# Editing a minibinder against an oyster EF-hand protein

The target, an EF-hand domain-containing protein from Ostreidae: MEISQPRNAFRELFFKHASEDGKLEAKELKEFISELSRTELNEPLKFSTETCRSLVTMMDRNRSGGMNYGEALKMWREIKEYIAVFQQFDVDKVGEIKIPQFDKLLRSLASTLGFPVNRRIEMAIVRRYADRDDKIRLQDFIIIICKLTLMHQIFKEQQAKSGASDSTSFSMNEVKTAVVVSYQRACRA

The starting design, a 67-residue minibinder: MILEELKEKSKELKNKKFSFDEAIAVMLIFDKKIPDTKTPEERAEAVEEYFANGDDEEIFEFLEELS

This is the structural model for those sequences.
């Protein structure tokens, strides 16, 4: 009995790389994505371990330190969507885009992120991630999305803990705590 | 240096409320300030240490540069 190629290939590849607990940590995820992208995208995605750690942190809802099969399916769907968005601005398919085009890309992501990216965030991103040639790489874009999503989630969690406050403002201690928590969640990946 | 002015500035900084975009910018500022060669644990500790030392003025200078 022949099994559907795309579905079985993803599952087989996942469990080929997963540890004994059925999860991918950042190092295993790197190899999984490299092999998966080669077959599905005809071009390997060579993400750094840092990028893969960010992906695990973003997807690891129960903070188990790894990515289970369902999370990997969702991650891969989202990566393909992010690549498609990036490619709208990387028309030459060189894997990087210039700052003016990246600013336009960021502004298009409000619904994806759940909040609008304003000029302050854009400038902070550019100062952190732009190379000497004023370009942003695809894997930097993936890391940026992961970090923005995580911080948004952490701040929403803080607002929920403080009760019915509809505060759109944060104390300095709340900001410090959110930054610390964002790094602590990355520790497990 | 006038003591009252220092107390007023310290109180103003301590009472600042951050918008969400300012909070995200602070995260990205720390992402740049703390070497990416450090582990996530070491980066978290560096953030805690920075705030424990009470030198908040640098954060506000960076936020103004981004405005």
């Amino acid at each position: 009995m022949e099994i559907s190629q795309p579905r079985n290939a993803f599952r087989e590849l996942f469990f080929k790389h997963a540890s004994e607990d059925g999860k991918l940590e950042a190092k295993e995820l790197k190899e999984f994505i490299s092999e998966l992208s080669r077959t599905e995208l005809n071009e390997p995605l060579k993400f750094s371990t840092e990028t893969c750690r960010s992906l695990v942190t973003m997807m690891d809802r129960n903070r188990s330190g790894g990515m289970n099969y369902g999370e990997a399916l969702k991650m891969w769907r989202e990566i393909k969507e992010y690549i498609a968005v990036f490619q709208q601005f990387d028309v030459d398919k060189v894997g990087e885009i210039k700052i003016p085009q990246f600013d336009k890309l960021l502004r298009s992501l409000a619904s994806t992120l759940g909040f609008p990216v304003n000029r302050r965030i854009e400038m902070a991103i550019v100062r952190r991630y732009a190379d000497r040639d004023d370009k942003i790489r695809l894997q930097d874009f993936i890391i940026i999305i992961c970090k923005l999503t995580l911080m948004h989630q952490i701040f929403k969690e803080q607002q929920a803990k403080s009760g019915a406050s509809d505060s759109t403002s944060f104390s300095m201690n709340e900001v410090k705590t959110a930054v610390v928590v964002s790094y602590q969640r990355a520790c497990r990946a | 240096m006038i003591l009252e002015e220092l107390k007023e500035k310290s109180k103003e900084l301590k009472n600042k409320k951050f918008s969400f975009d300012e909070a995200i910018a602070v995260m990205l500022i720390f992402d740049k300030k703390i070497p990416d060669t450090k582990t996530p644990e070491e980066r978290a500790e560096a953030v805690e240490e920075y705030f424990a030392n009470g030198d908040d003025e640098e954060i506000f200078e960076f936020l103004e540069e981004l405005s």

The site was mostly helical, with hydrophobic residues such as M151, F155 and V179 alongside the basic R120, R128 and K147. The binder laid its helix 2 across it, while helix 3 met the stretch from K176 to C187. Residues numbered above 67 are the target's, and the rest are the binder's unless stated otherwise.

All structures and binding outcomes here were computed, not measured in an experiment. Each candidate was made from, and compared with, the best design so far, called the reference.

## Helices 2 and 3

The first candidate combined F20R, A25E and R43V. F20 had nestled among F115, H152, F155 and F170, A25 had grazed R120 and A124, and R43 had rested on Y183. All told, this variant was predicted to bind more weakly. E25 formed a salt bridge with R120 and V43 still met Y183, but R20 lost F115 and F155. Putting a charge into an aromatic pocket was the likeliest cost, though no edit was isolated.

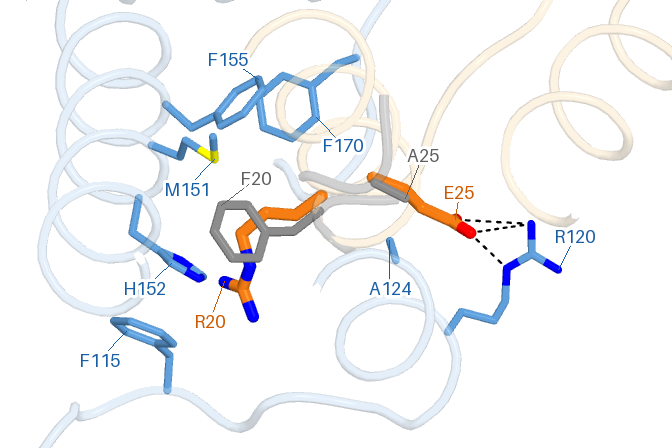
F20R and A25E near target F115, R120, F155 and F170, with old side chains in gray, new ones in orange and target residues in blue. These views use one predicted model apiece and draw its polar contacts as dashes; the text follows the consensus of the predictions, so the two can differ.

Next came E22M, E41D and R43E. E22 had lain against R120, E41 had brushed C187, and R43 had leaned on Y183. The predicted result was a setback. M22 still met R120, but D41 had no steady partner and E43 hardly reached Y183. Removing an acid beside R120 or loosening the hold on Y183 could each have hurt.

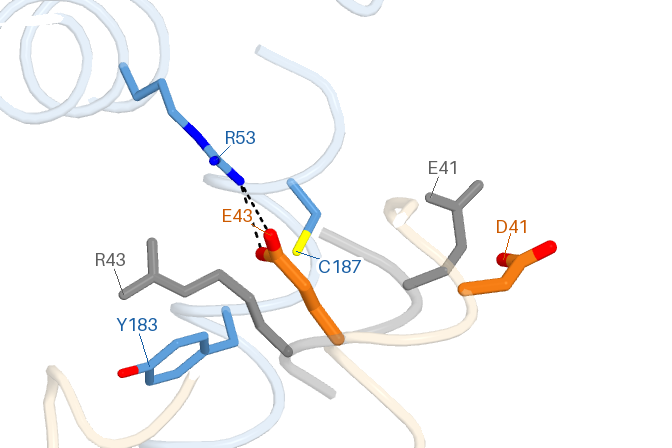
R43E and E41D near target R53, Y183 and C187, with the old binder overlaid on the new pose.

L28F changed a helix 2 leucine that sat on A124 and I125. Predicted affinity turned out higher, and this became the reference. F28 kept those partners and also reached Y129, K147 and L148, while D36 gained a salt bridge with R128. The larger ring probably filled space that leucine had left empty.

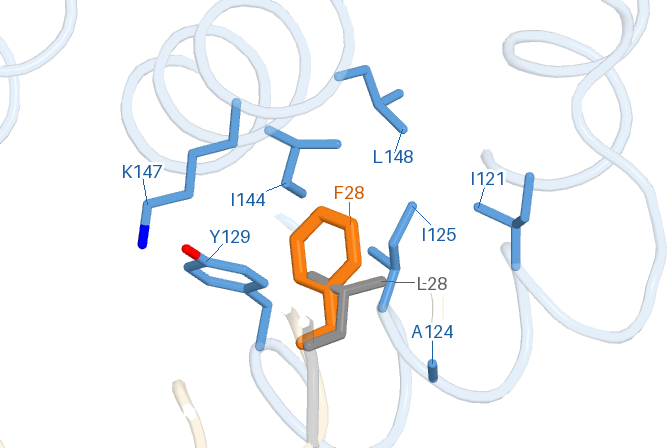
L28F among target A124, I125, Y129, K147 and L148.

## The F170 loop and the V179 face

F18T, R43K and E65Y were tried together. F18, in a loop, had made a backbone hydrogen bond with F170 and packed against F170, S171, M172 and V175. R43 had touched Y183, and E65 had paired with R127. This binder was modelled as a weaker hit than the reference. K43 stayed on Y183, and Y65 lost R127. T18 kept the backbone bond and added another hydrogen bond, but gave up the ring's packing, a plausible source of the decline.

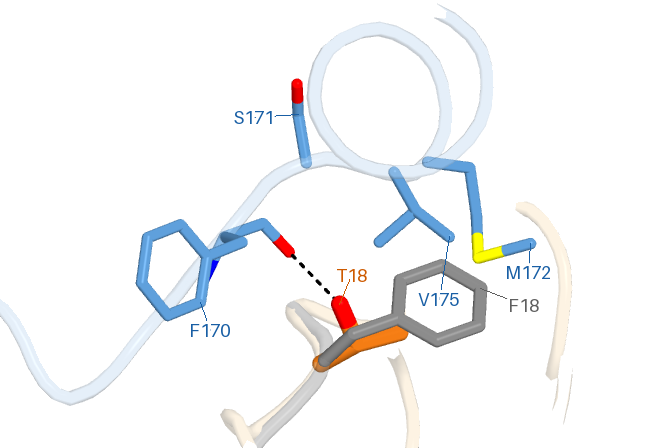
F18T beside target F170, S171, M172 and V175.

Another candidate joined M27L, F30V and A44L. M27 had contacted K147, M151 and V179, F30 had lain on V179, and A44 had only skimmed V180, Y183 and Q184. Binding was expected to be stronger than the reference's, so all three edits were carried forward alongside L28F. L27 kept methionine's partners, V30 withdrew to a light touch, and L44 settled against Y183, Q184 and C187. The added bulk at 44 may have anchored helix 3, but the credit belonged to the set.

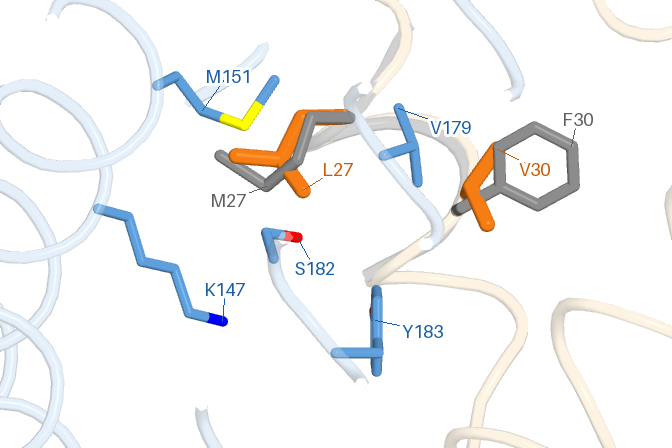
M27L and F30V near target K147, M151, V179 and Y183.

A25K, L44I and F51R followed. A25 now touched R120, L44 lay on Y183, Q184 and C187, and F51 covered K176, V179 and V180. Overall, the variant was predicted to bind far more weakly. I44 kept leucine's partners. K25 pressed against R120, I121 and A124, and the salt bridge from D21 to R120 disappeared. R51 hydrogen-bonded to T177 but left V179. New positive charges beside R120 and K176 may have been repelled, and the loss of the ring at 51 could have added to the cost.

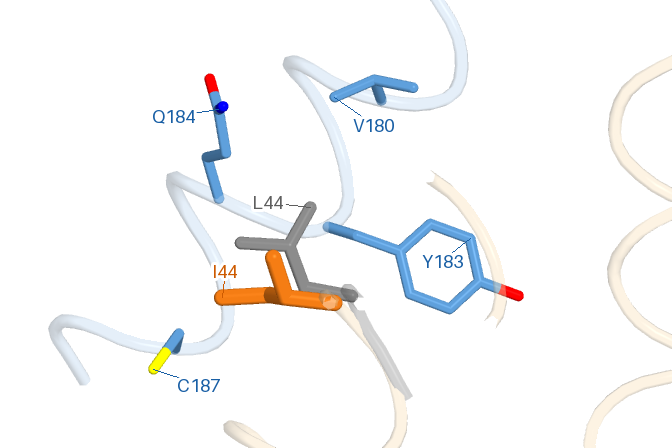
L44I against target V180, Y183, Q184 and C187.

## Helix 3 and the loop before it

P35K replaced a loop proline with no steady target contact. In the prediction, it was a neutral change. K35 found no partner either, which probably explained the indifference, although F28 lost its touch on R128.

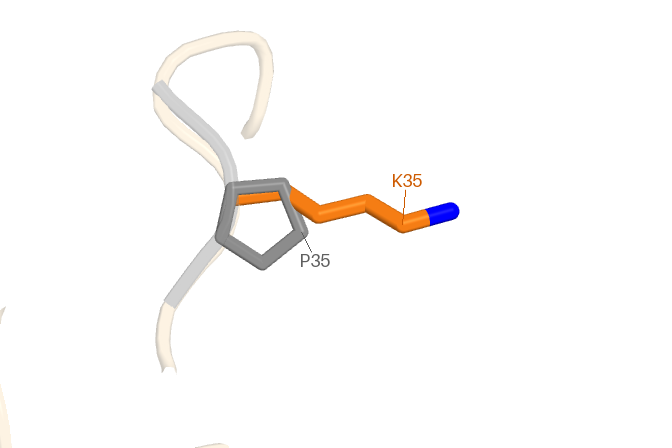
P35K, with no target residue close enough to draw.

E41K reversed the charge of a helix 3 residue lying against C187. Computed affinity was essentially unchanged. K41 only grazed C187, suggesting that this peripheral contact contributed little.

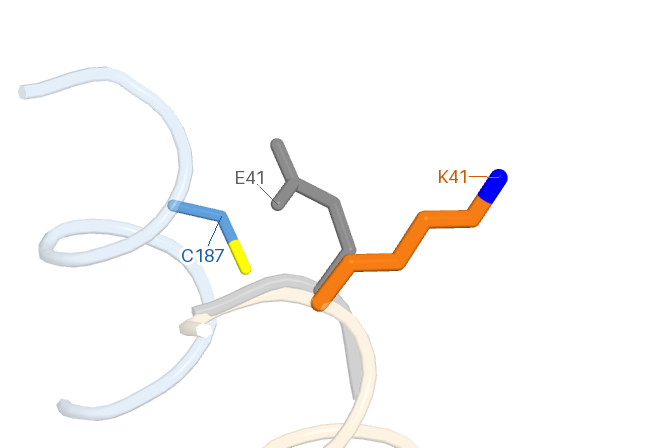
E41K beside target C187.

E41K was then combined with E48K and N53E. In the reference, E41 met C187, E48 skimmed V180 and Q184, and N53 had no lasting partner. This binder was predicted to be comparable to the reference. K48 lay on V180, K41 brushed C187, and E53 stayed free. None formed a salt bridge with the target, which may be why the charges mattered so little.

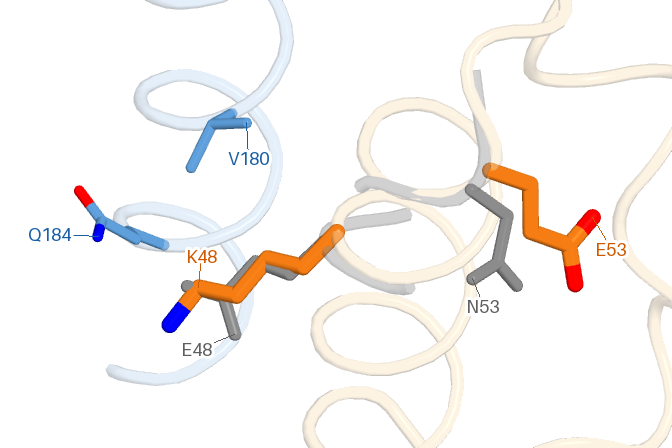
E48K and N53E near target V180 and Q184.

R43K, now alone, exchanged the arginine on Y183 for another long, basic side chain. Binding was expected to be on par with the reference's. K43 kept Y183 and added a salt bridge with the target's E50, perhaps too exposed to solvent to help. This made R43K a less likely cause of the earlier decline with F18T and E65Y.

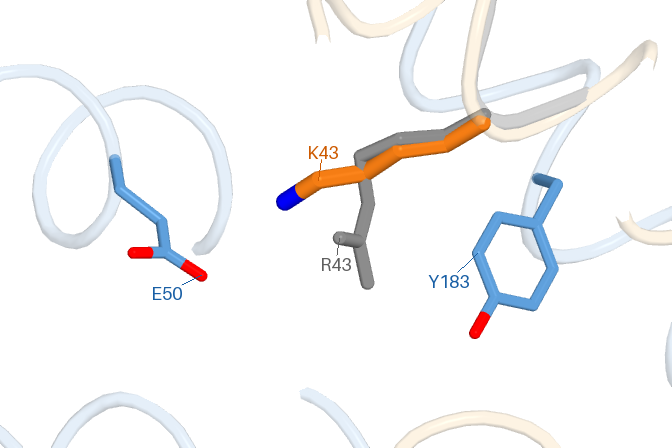
R43K with target E50 and Y183.

## Around Y183 and V180

One candidate carried D31Q, V47W and S67I. D31 had formed salt bridges with R128 and K147 and hydrogen bonds with Y129 and Y183. V47 had rested on Y183, and the terminal S67 had just reached R120. Taken together, the edits were predicted to weaken binding greatly. Q31 still touched K147 and bonded to Y183, but lost the salt bridges and the bond to Y129. W47 packed against and hydrogen-bonded to Y183, while I67 made no steady contact. Neutralizing D31 was the most plausible cause, though the bulky tryptophan could have contributed.

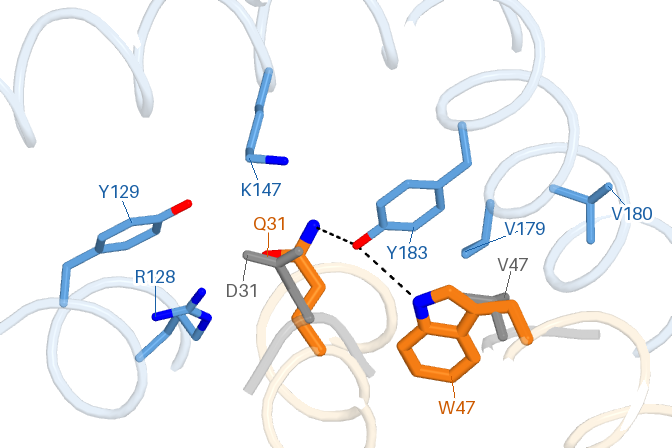
D31Q and V47W near target R128, Y129, K147 and Y183.

E48K was also tried alone, at the glutamate that skimmed V180 and Q184. The predicted effect was neutral. K48 again lay on V180, and D31 lost its hydrogen bond to Y129, so that bond seemed less important than the aspartate's charge.

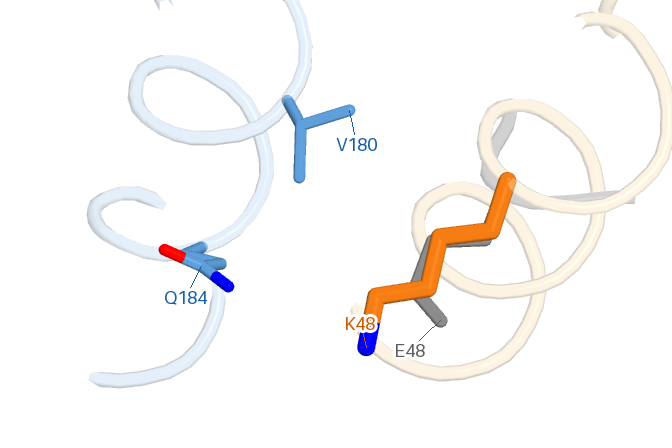
E48K near target V180 and Q184.

## The flanking loops and the F155 pocket

K17Q altered a loop lysine in faint contact with S169 and F170. Predicted affinity stayed about the same. Q17 brushed those residues and S171, probably too lightly to matter.

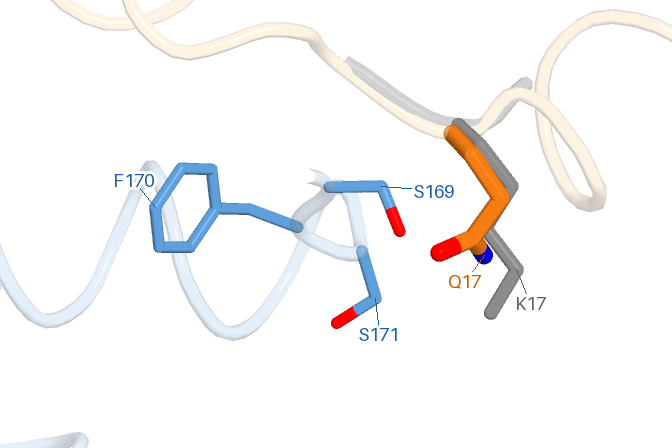
K17Q near target S169, F170 and S171.

I34V, E48K and E65A came as a set. I34 had grazed Y183, E48 had skimmed V180 and Q184, and E65 had formed a salt bridge with R127. The modelled binder was comparable to the reference. V34 and K48 made only light contacts, and A65 lost R127. That salt bridge thus looked dispensable, pointing further toward F18T in the earlier candidate with E65Y.

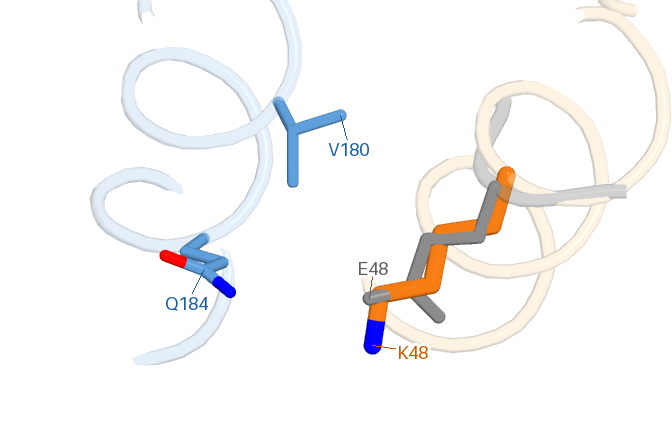
E48K beside target V180 and Q184.

A23L enlarged a helix 2 alanine that sat on F155 and V175. Binding was expected to match the reference's. L23 reached M151, F170, V175 and A178 but gave up F155. The contacts did not explain why this wider reach brought no gain.

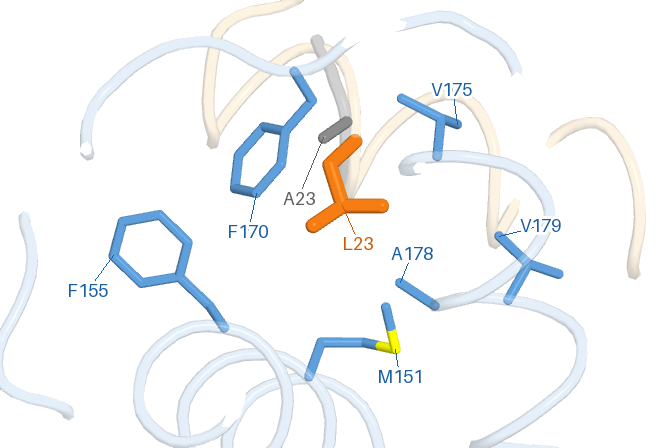
A23L among target M151, F155, F170, V175 and A178.

## What this target wants

The best design carried M27L, L28F, F30V and A44L, and was predicted to bind far better than the start: MILEELKEKSKELKNKKFSFDEAIAVLFIVDKKIPDTKTPEERLEAVEEYFANGDDEEIFEFLEELS

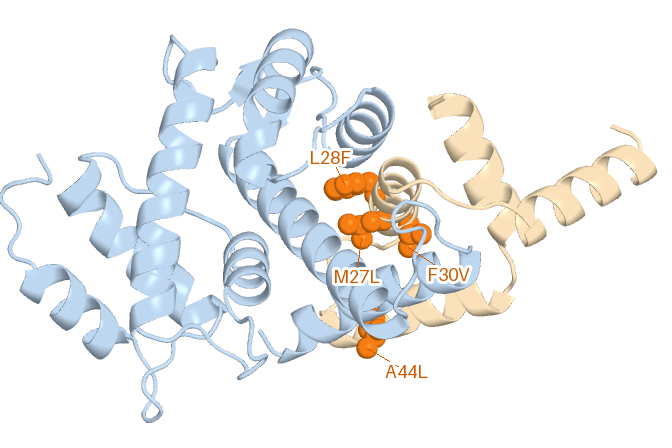
The final complex, with the target in pale blue, the binder in pale orange and the changed side chains as orange spheres.

The predictions favored a hydrophobic helix 2 with acids facing the target's basic residues. The clearest preference was for phenylalanine at 28, reaching from A124 to L148. Leucines at 27 and 44 with valine at 30 were favored as a group.

Evidence from combined edits supported keeping aromatic rings at 18, 20 and 51, against the F170 loop, the F155 pocket and V179, respectively. It also supported aspartate at 31, between R128 and K147, and leaving the pairing of D21 with R120 undisturbed.

The predictions argued against charged or small polar replacements for those rings, and against new positive charge beside R120 or K176. Peripheral positions 17, 35, 41 and 48 tolerated changes of charge, but offered no predicted gain.